# Shaping an antibody interface against a DUF1653 protein

A tyrosine in a loop of the target offers a binder both an aromatic ring to rest against and a hydroxyl to hydrogen-bond with. Aliphatic side chains lie near it, as do a lysine and an arginine. The target is a DUF1653 domain-containing protein from the Patescibacteria group, and the sequence used may be a single domain of it. The binder is an antibody Fv.

Target sequence: MKSLEIGAVYRHYKGTKVKVLFEAIQSETKEHLVIYMHLEDGIIWARPKHMFLENIILDGKEIERFEKIEQEILIKPR

Starting heavy and light variable domains: VH: EVQLVQSGAEVKKPGESLKISCKGSGYDFTSYWAGWVRQMPGKGLEWMGIIQVGSSSSRYSPSFQGQVTISADKSITTAYLQWSSLKASDTAMYYCARTRNSYPYTPFDLWGQGTLVTVSS VL: DIVMTQTPLSSPVTLGQPASISCRSSQSVGDYYEYNDVSWLQQRPGQPPRLLIYEDLLQASGVPDRFSGSGAGTDFTLKISRVEAEDVGVYYCMQEDGGLATFGGGTKVEIK

Predicted complex (target, then binder):
């Protein structure tokens, strides 16, 4: 029952950070997708929404595949 | 119940044809690829190939390309492995297994019970 | 073609003691974080294989927490923290890329 937050930053269980850009629907399968950007390299990925929001088992603990995190606002030079 | 059920054991002679089956139940068959794995007596696992059920596109290990045919019938949620001409060296246990059809793949999270194929004169 | 090399070939272990199984790939896995797909299978005597670990370190459903995976690049490890009688069998590492898979040669775990 977890909800996706568009524009939020998430941490993958392997430690990389992504920003959720939007949701999409795959036109052939009607599958709901999450469109997100890896913050390290800017590459944009799509993944089924249920997989993005799923829990996994790591070191005997059930954790989120992508954990929503608080991110400090980056003030960019003009 | 989520399961893969394979056809029963086969005893064949060299040169005969054979088609064995693997039926998936309890899940959306088209959301997974179906793969085949050989295990010769007393040996390890060998990946043979896989089929994308939705498109009926098959990919094979180089060792098995041209040696077998992998197919599927999505209307009855069944994958197949077939030989046109069996050899004694085809004597083995054959497993089917599924792989999720979108990245990241959860490879072989469900296995069939196996089909023993014995090819002898 | 990727070759997966397992060591040891056989691992006799005293009940309740740890076991460690190594797997080395012939090519580095290092494209993107989400492409590292080393998995570990268990095959008990007379049974079909069973998935234990996927994506290098995630536990498959129903797998006891005494099983853990680790590794990166070319070197991967499966650990059993306390071997139980039911853990007897052969363990395989596997790499998968786009539905194409390669198995290691297997490691037999047995109680000594």
């Amino acid at each position: 029952m977890k909800s996706l937050e568009i524009g939020a930053v998430y941490r993958h269980y392997k430690g990389t950070k992504v920003k959720v850009l939007f949701e999409a629907i795959q036109s052939e399968t009607k599958e709901h997708l999450v469109i997100y950007m890896h913050l390290e390299d800017g590459i944009i990925w799509a993944r089924p929404k249920h997989m993005f929001l799923e829990n996994i088992i790591l070191d005997g603990k059930e954790i989120e595949r992508f954990e929503k995190i608080e991110q400090e606002i980056l003030i960019k030079p003009r | 119940e989520v399961q893969l059920v394979q056809s029963g054991a086969e005893v064949k002679k060299p040169g005969e044809s054979l088609k064995i089956s693997c039926k998936g139940s309890g899940y959306d068959f088209t959301s997974y690829w179906a793969g085949w794995v050989r295990q010769m007596p007393g040996k390890g696992l060998e990946w043979m190939g896989i089929i994308q059920v939705g498109s009926s596109s098959s990919r094979y290990s180089p060792s098995f390309q041209g040696q077998v045919t992998i197919s599927a019938d999505k209307s009855i949620t069944t994958a197949y492995l077939q030989w046109s001409s069996l050899k004694a060296s085809d004597t083995a246990m054959y497993y089917c297994a599924r792989t999720r059809n979108s990245y990241p793949y959860t490879p072989f999270d469900l296995w069939g019970q196996g089909t023993l194929v014995t090819v002898s004169s | 073609d990727i070759v997966m090399t397992q060591t040891p070939l056989s691992s006799p272990v005293t009940l309740g003691q740890p076991a460690s199984i190594s797997c080395r790939s012939s090519q580095s896995v290092g494209d993107y974080y989400e492409y590292n797909d080393v998995s570990w299978l268990q095959q008990r005597p007379g049974q079909p294989p069973r998935l234990l670990i996927y994506e290098d370190l995630l536990q498959a459903s129903g797998v006891p927490d005494r099983f853990s995976g680790s590794g990166a690049g070319t070197d991967f490890t499966l650990k059993i923290s306390r071997v139980e009688a039911e853990d007897v069998g052969v363990y395989y590492c596997m790499q998968e890329d786009g539905g194409l898979a390669t198995f290691g040669g297997g490691t037999k775990v047995e109680i000594k």

Every complex described here is a model, and every binding outcome is predicted from such models, with nothing measured. Residues are numbered sequentially along each chain, without an antibody numbering scheme. Antibody residues are marked heavy or light, and each variant is compared with the template, the best design up to that point.

In the starting model, CDR-L2 meets the loop tyrosine, target Y13, and the strand formed by target I56, I57 and L58. CDR-L1 covers target H12, H38 and W45, while CDR-H3 lies against target R47 and M51.

## CDR-H3 and the CDR-L1 contact surface

The variant heavy N101Y is disfavored by the calculation. The original asparagine in CDR-H3 has no persistent partner on the target, and with tyrosine there the complex cannot be modeled reliably. No lost contact explains this, although the larger ring may be hard to accommodate in the starting design, which remains the template.

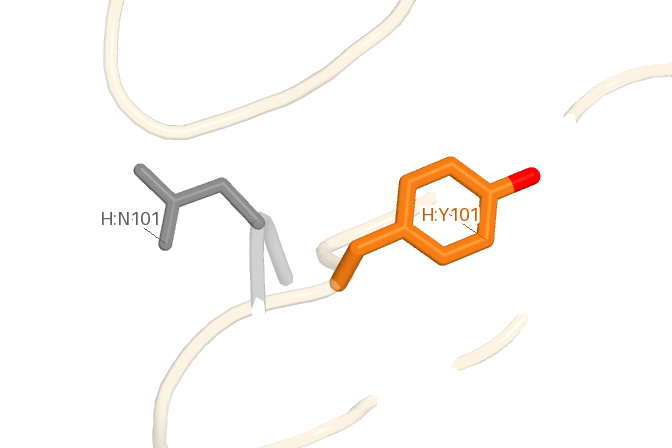
Heavy N101Y has no target residue near enough to draw; close-ups show the old side chain in gray, the new one in orange and target residues in blue. Each close-up shows one of several predicted models, with close polar atoms joined by dashes; only those that persist from model to model count as bonds in the text.

Light E34L is also disfavored. This CDR-L1 glutamate lies against target H12 and H38, hydrogen-bonds to target Y36 and H38, and forms a salt bridge with target R47. Leucine has similar bulk but no charge or hydrogen-bonding group, and the variant finds no well-defined placement. The patch appears to need a polar partner, and the glutamate stays.

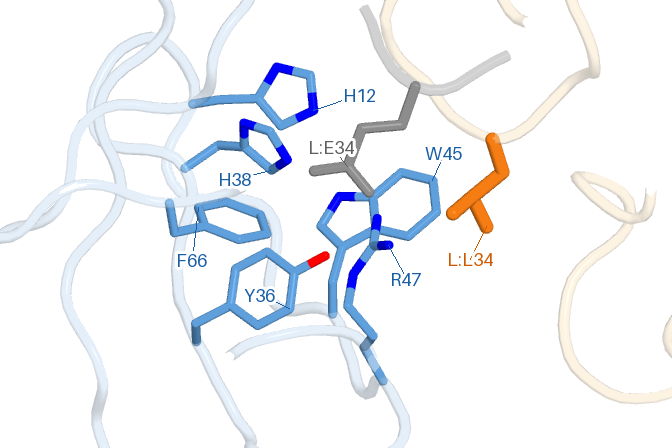
Light E34L is laid onto the template's pose among target H12, Y36, H38, W45 and R47.

With heavy Y105P, the calculation favors the variant, and it becomes the template. Neither tyrosine nor proline holds a steady contact with the target. The gains appear elsewhere: heavy Y103 makes a backbone hydrogen bond to target R47, and light Y33 settles against target W45. Proline restricts backbone rotation, so it may help by shaping CDR-H3 and the way the Fv sits.

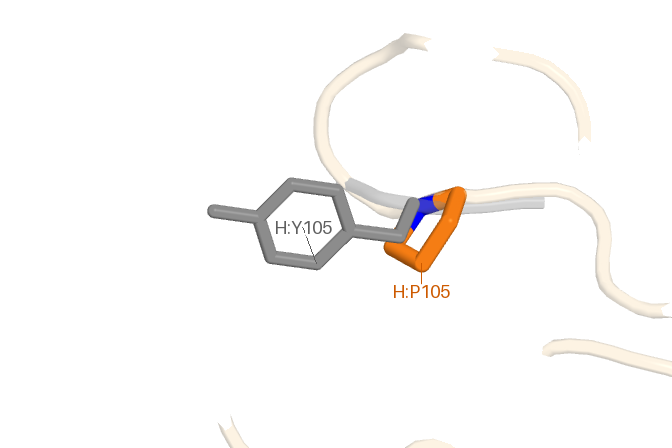
Heavy Y105P is shown with no target residue close enough to include.

The combination light Y32F + Y35M + D56S leaves the prediction about level and is not kept. Light position 32 loses its packing against target W45, and light position 56 loses its salt bridge to target K14. Methionine at light 35 only grazes that lysine, as the tyrosine does, while light L57 slips away from target L58. These contacts may contribute little here, though the combination could hide offsetting effects.

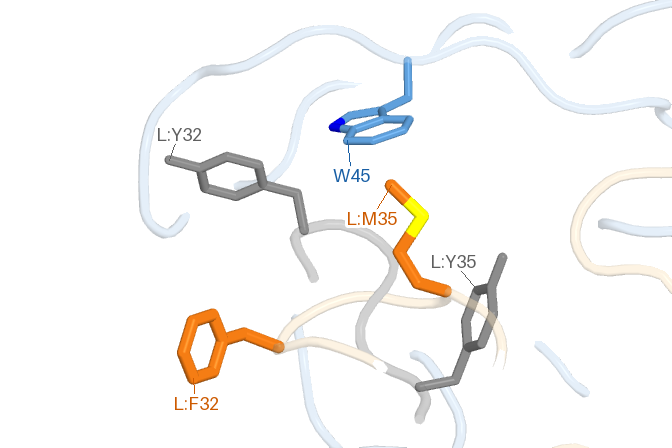
Light Y32F + Y35M appear beside target W45, with the old binder laid onto the new pose.

Light Y32L alone is neither favored nor disfavored, so the template keeps its tyrosine. Leucine, like phenylalanine before it, gives up the contact with target W45. Together these variants suggest that the template depends little on this piece of aromatic packing.

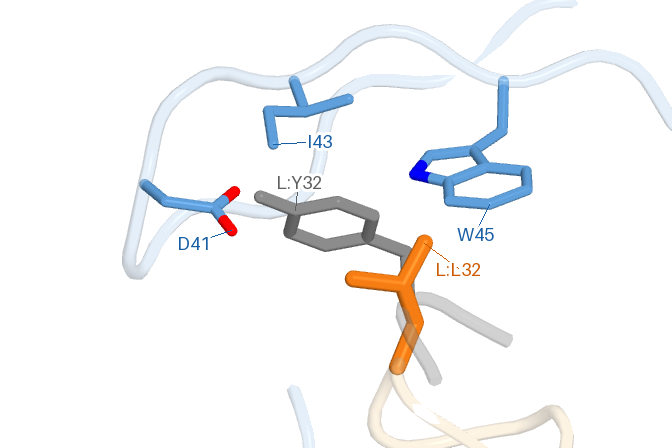
Light Y32L is shown with target D41, I43 and W45.

## The light chain around target Y13 and K14

Light L58D is strongly disfavored by the calculation. The leucine in CDR-L2 nestles among target Y13, I56 and L58, and with aspartate in its place no dependable binding arrangement emerges. A carboxylate is costly to remove from water, and this largely nonpolar patch probably offers little in return.

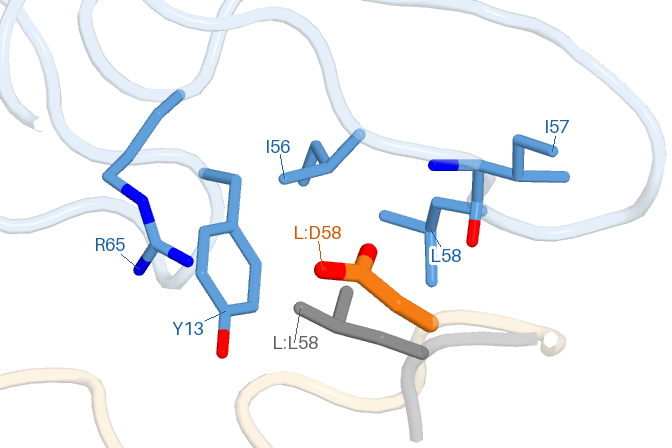
Light L58D is superimposed on the template's pose near target Y13, I56, I57, L58 and R65.

Light D56V makes essentially no difference and is not carried forward. The salt bridge to target K14 gives way to a glancing contact from valine. As with the earlier serine, removing the charge has no evident cost, perhaps because water competes well for the charged groups.

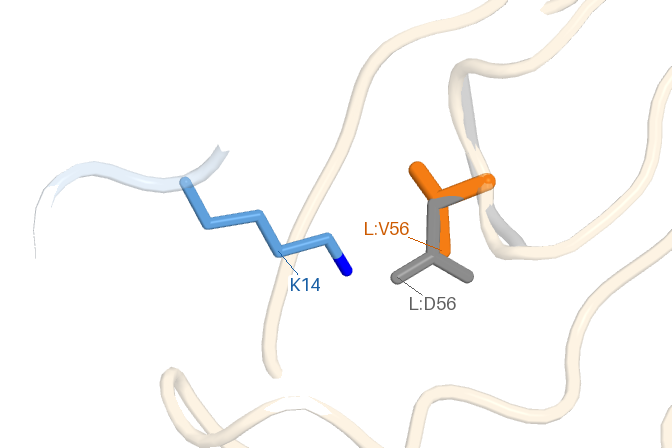
Light D56V is shown next to target K14.

For light L58F, the calculation strongly disfavors the change. Phenylalanine preserves the hydrophobic character of the leucine that fits against target Y13, I56 and L58, yet the model no longer settles on a clear complex. Taken with the aspartate result, this suggests that the patch selects for shape as well as hydrophobicity, and that a broad, rigid ring fits poorly.

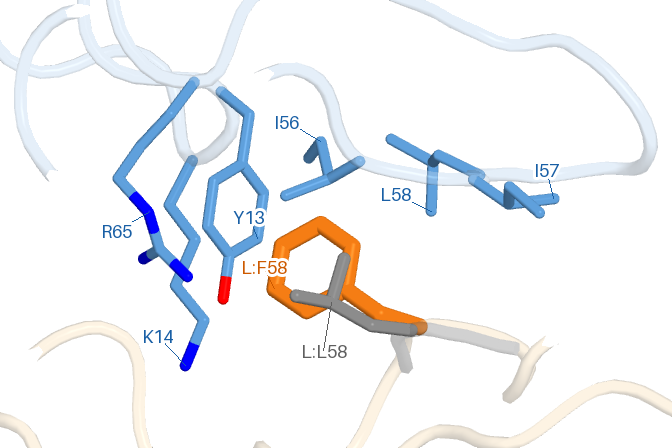
Light L58F is laid onto the template's pose beside target Y13, K14, I56, I57, L58 and R65.

Light N36S is favored and enters the template. The asparagine merely brushes target K14, whereas the serine residue makes a backbone hydrogen bond to it. The smaller side chain may let CDR-L1 approach more closely. Consistent with this, light Y35 in the new template rests against target H12, K14 and T16, hydrogen-bonding to the histidine and threonine.

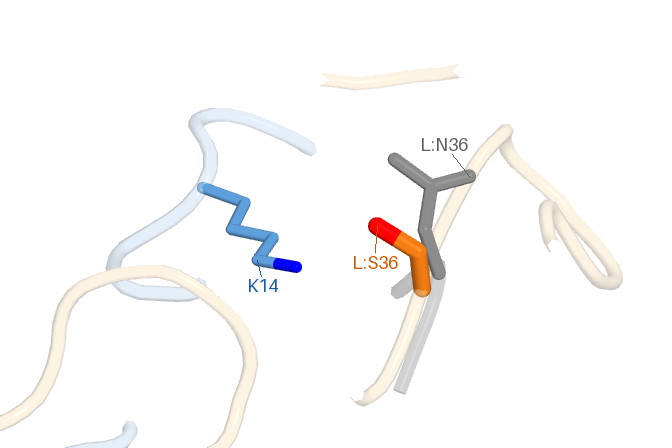
Light N36S is shown with target K14.

Light L58F, now made on the template containing light S36, is again strongly disfavored. The leucine's packing against target Y13, I56 and L58 is once more replaced by an uncertain complex. The change in CDR-L1 does not rescue phenylalanine, which points to a local problem of fit.

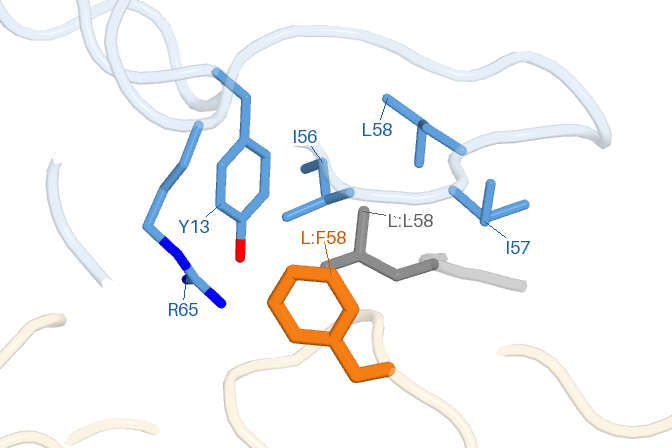
Light L58F is shown among target Y13, I56, I57, L58 and R65.

## The target I57 strand and the surrounding loops

Heavy R100H + light Y35K + light Q59N is disfavored by a wide margin. In the template, heavy R100 forms a salt bridge with target E54, although it also sits near the like charge of target R65. Light Y35 engages target H12, K14 and T16. Light Q59 pairs backbone to backbone with target I57, packs against it and hydrogen-bonds to the backbone of target G60. The variant cannot be placed with confidence, and because all three loops change together, no single mutation can be blamed.

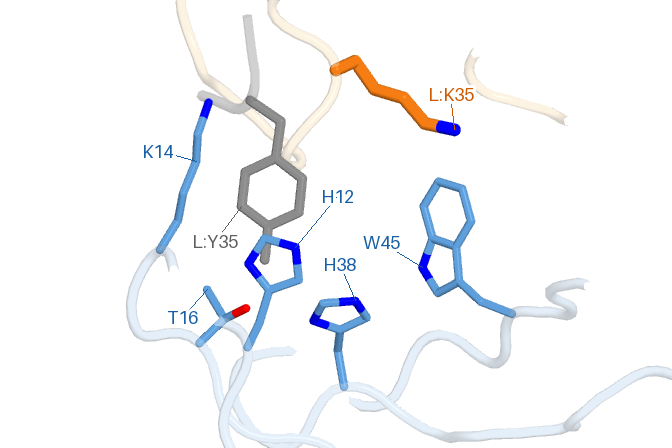
Light Y35K is laid onto the template's pose near target H12, K14, T16, H38 and W45.

The single mutation light Q59Y is strongly disfavored as well, leaving the template unchanged. Glutamine lies along target I57 and reaches the backbone of target G60, while tyrosine yields no trustworthy model of the complex. A slender, flexible amide probably suits this strand edge better than a bulky ring.

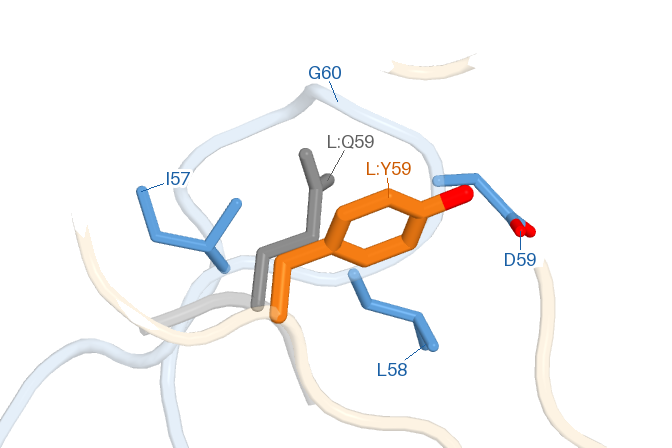
Light Q59Y is shown alongside target I57, L58, D59 and G60.

Heavy N101Y + light Y33P + light A60E is favored by the calculation, and all three mutations pass into the template. Where asparagine has no lasting contact, heavy Y101 packs against target M51 and E54 and hydrogen-bonds to target E54 and R65. Light P33 gives up the tyrosine's contacts with target T16, H38, D41 and W45 and makes a backbone hydrogen bond to target K14. Light position 60 has no steady contact before or after.

The neighbors adjust too. Heavy S102 gains a hydrogen bond to target E31, heavy Y103 trades its bond to target R47 for packing against target P48, and light Y32 meets target H38. Heavy R100 no longer sits close to target R65, and light L57 leaves target Y13. Since heavy N101Y alone is disfavored in the starting design, its effect seems to depend on the surrounding sequence, and the gain cannot be assigned to any one mutation.

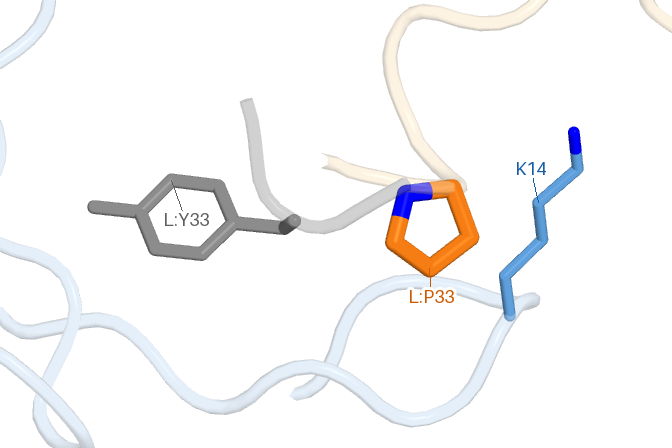
Light Y33P appears with target K14, with the old binder laid onto the new pose.

Light Q59N on its own is disfavored, so glutamine stays. Asparagine preserves the backbone pairing with target I57 but loses both the packing against that residue and the hydrogen bond to target G60. The amide is the same and the side chain is one methylene shorter, which suggests that reach matters here.

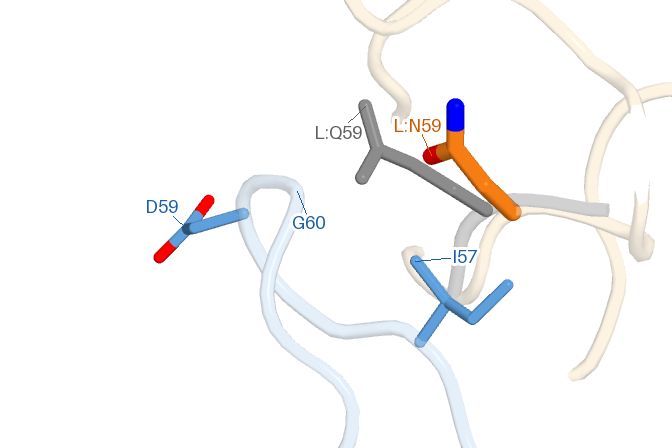
Light Q59N is shown with target I57, D59 and G60.

Heavy R100L + light E55D + light L58D is heavily disfavored and is dropped. The mutations remove the arginine that pairs with target E54, shorten the glutamate that reaches target Y13 and R65, and put a charge where leucine meets target Y13, I56 and L58. No reliable complex results. Light L58D, already very damaging alone, could suffice to explain this, so the variant says little about the other two mutations.

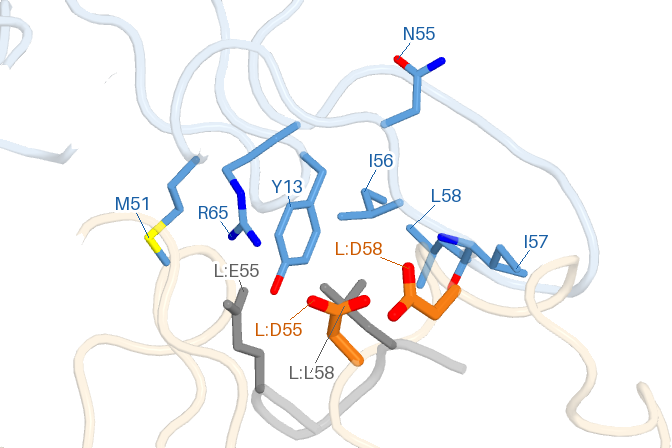
Light E55D + L58D are superimposed on the template's pose near target Y13, M51, I56, L58 and R65.

## Contacts near target P48, E31 and L58

Heavy Y103M is favored by the calculation and is carried forward. Both side chains lie against target P48, so the contacts do not explain the difference. One possibility is that flexible methionine adapts to the proline's nonpolar surface more readily than a rigid aromatic ring does.

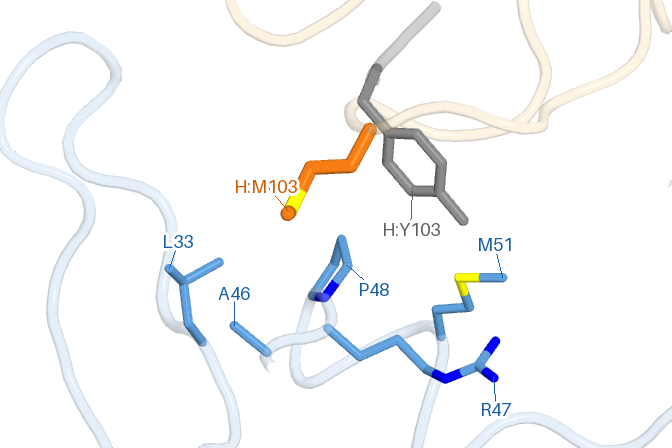
Heavy Y103M is shown among target L33, A46, R47, P48 and M51.

At the adjacent position, heavy S102Y is strongly disfavored, and the serine remains. Serine hydrogen-bonds to target E31, whereas tyrosine presses against target E31 and H50 without that bond. Both carry a hydroxyl, but tyrosine holds it much farther from the backbone. Covering a carboxylate while removing its hydrogen-bond partner may cost more than the added packing returns.

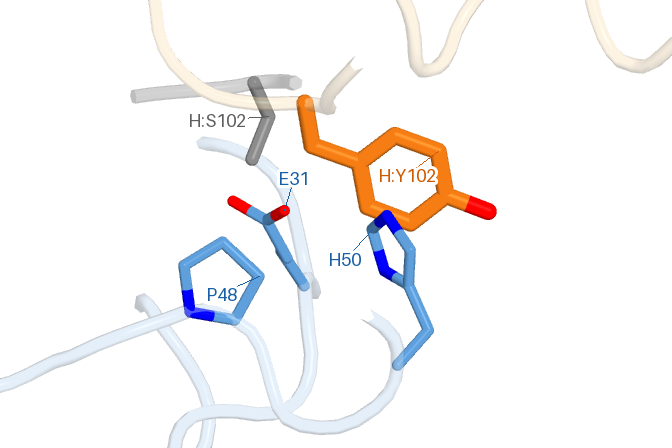
Heavy S102Y is shown with target E31, P48 and H50.

Light L57A comes out about even with the template and is not adopted. Leucine's packing against target L58 dwindles to faint contact with target I57 and L58, while heavy M103 gains contact with target A46. Unless that gain masks a loss, the light L57 side chain seems to matter much less than its neighbors at light 58 and 59.

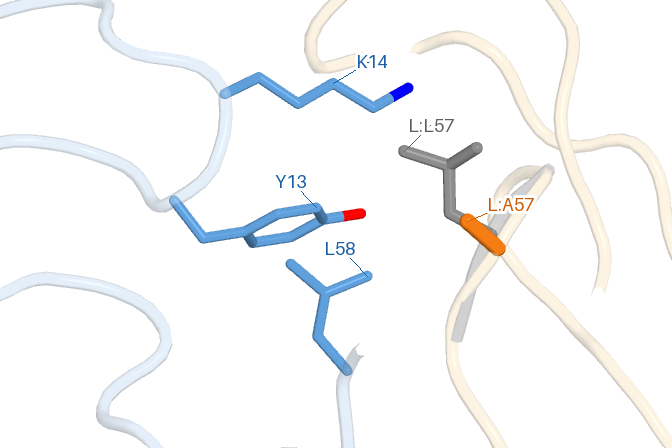
Light L57A is shown near target Y13, K14 and L58.

## The interface as a whole

The best design carries heavy N101Y + Y103M + Y105P and light Y33P + N36S + A60E. The calculation strongly favors it over the starting design and models its interface with confidence.

Final sequences: VH: EVQLVQSGAEVKKPGESLKISCKGSGYDFTSYWAGWVRQMPGKGLEWMGIIQVGSSSSRYSPSFQGQVTISADKSITTAYLQWSSLKASDTAMYYCARTRYSMPPTPFDLWGQGTLVTVSS VL: DIVMTQTPLSSPVTLGQPASISCRSSQSVGDYPEYSDVSWLQQRPGQPPRLLIYEDLLQESGVPDRFSGSGAGTDFTLKISRVEAEDVGVYYCMQEDGGLATFGGGTKVEIK

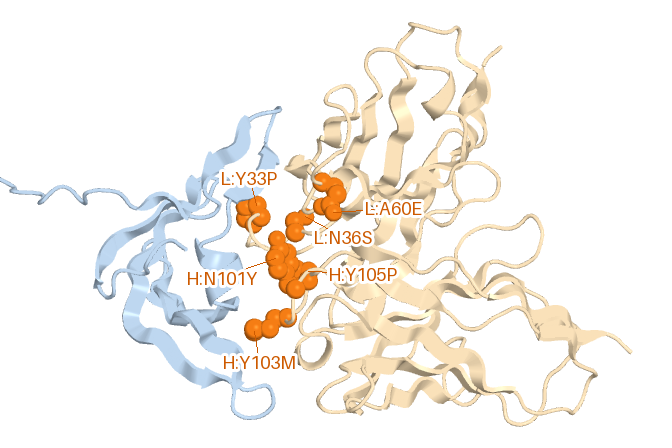
The whole final complex shows the target in pale blue and the binder in pale orange, with side chains that differ from the start as orange spheres.

The predictions favor a binder anchored through CDR-L2, with leucine at light 58 fitted against target Y13, I56 and L58, and glutamine at light 59 spanning target I57 and G60. Light E55 adds polar contacts to target Y13 and R65, though no variant isolates its contribution. In CDR-L1, they favor glutamate over leucine at light 34, near target H12 and H38, and a small serine at light 36.

In CDR-H3, the preferred residues are serine at heavy 102 facing target E31, methionine at heavy 103 against target P48, and proline at heavy 105, probably for loop shape. Tyrosine at heavy 101 engages target M51, E54 and R65, but is favored only as part of a combination with light P33 and E60. Light 32, 56 and 57 tolerate the replacements tried.

The changes to avoid, according to the predictions, are aspartate or an aromatic ring at light 58, a shorter or bulkier side chain at light 59, a nonpolar replacement at light 34, and a large ring at heavy 102.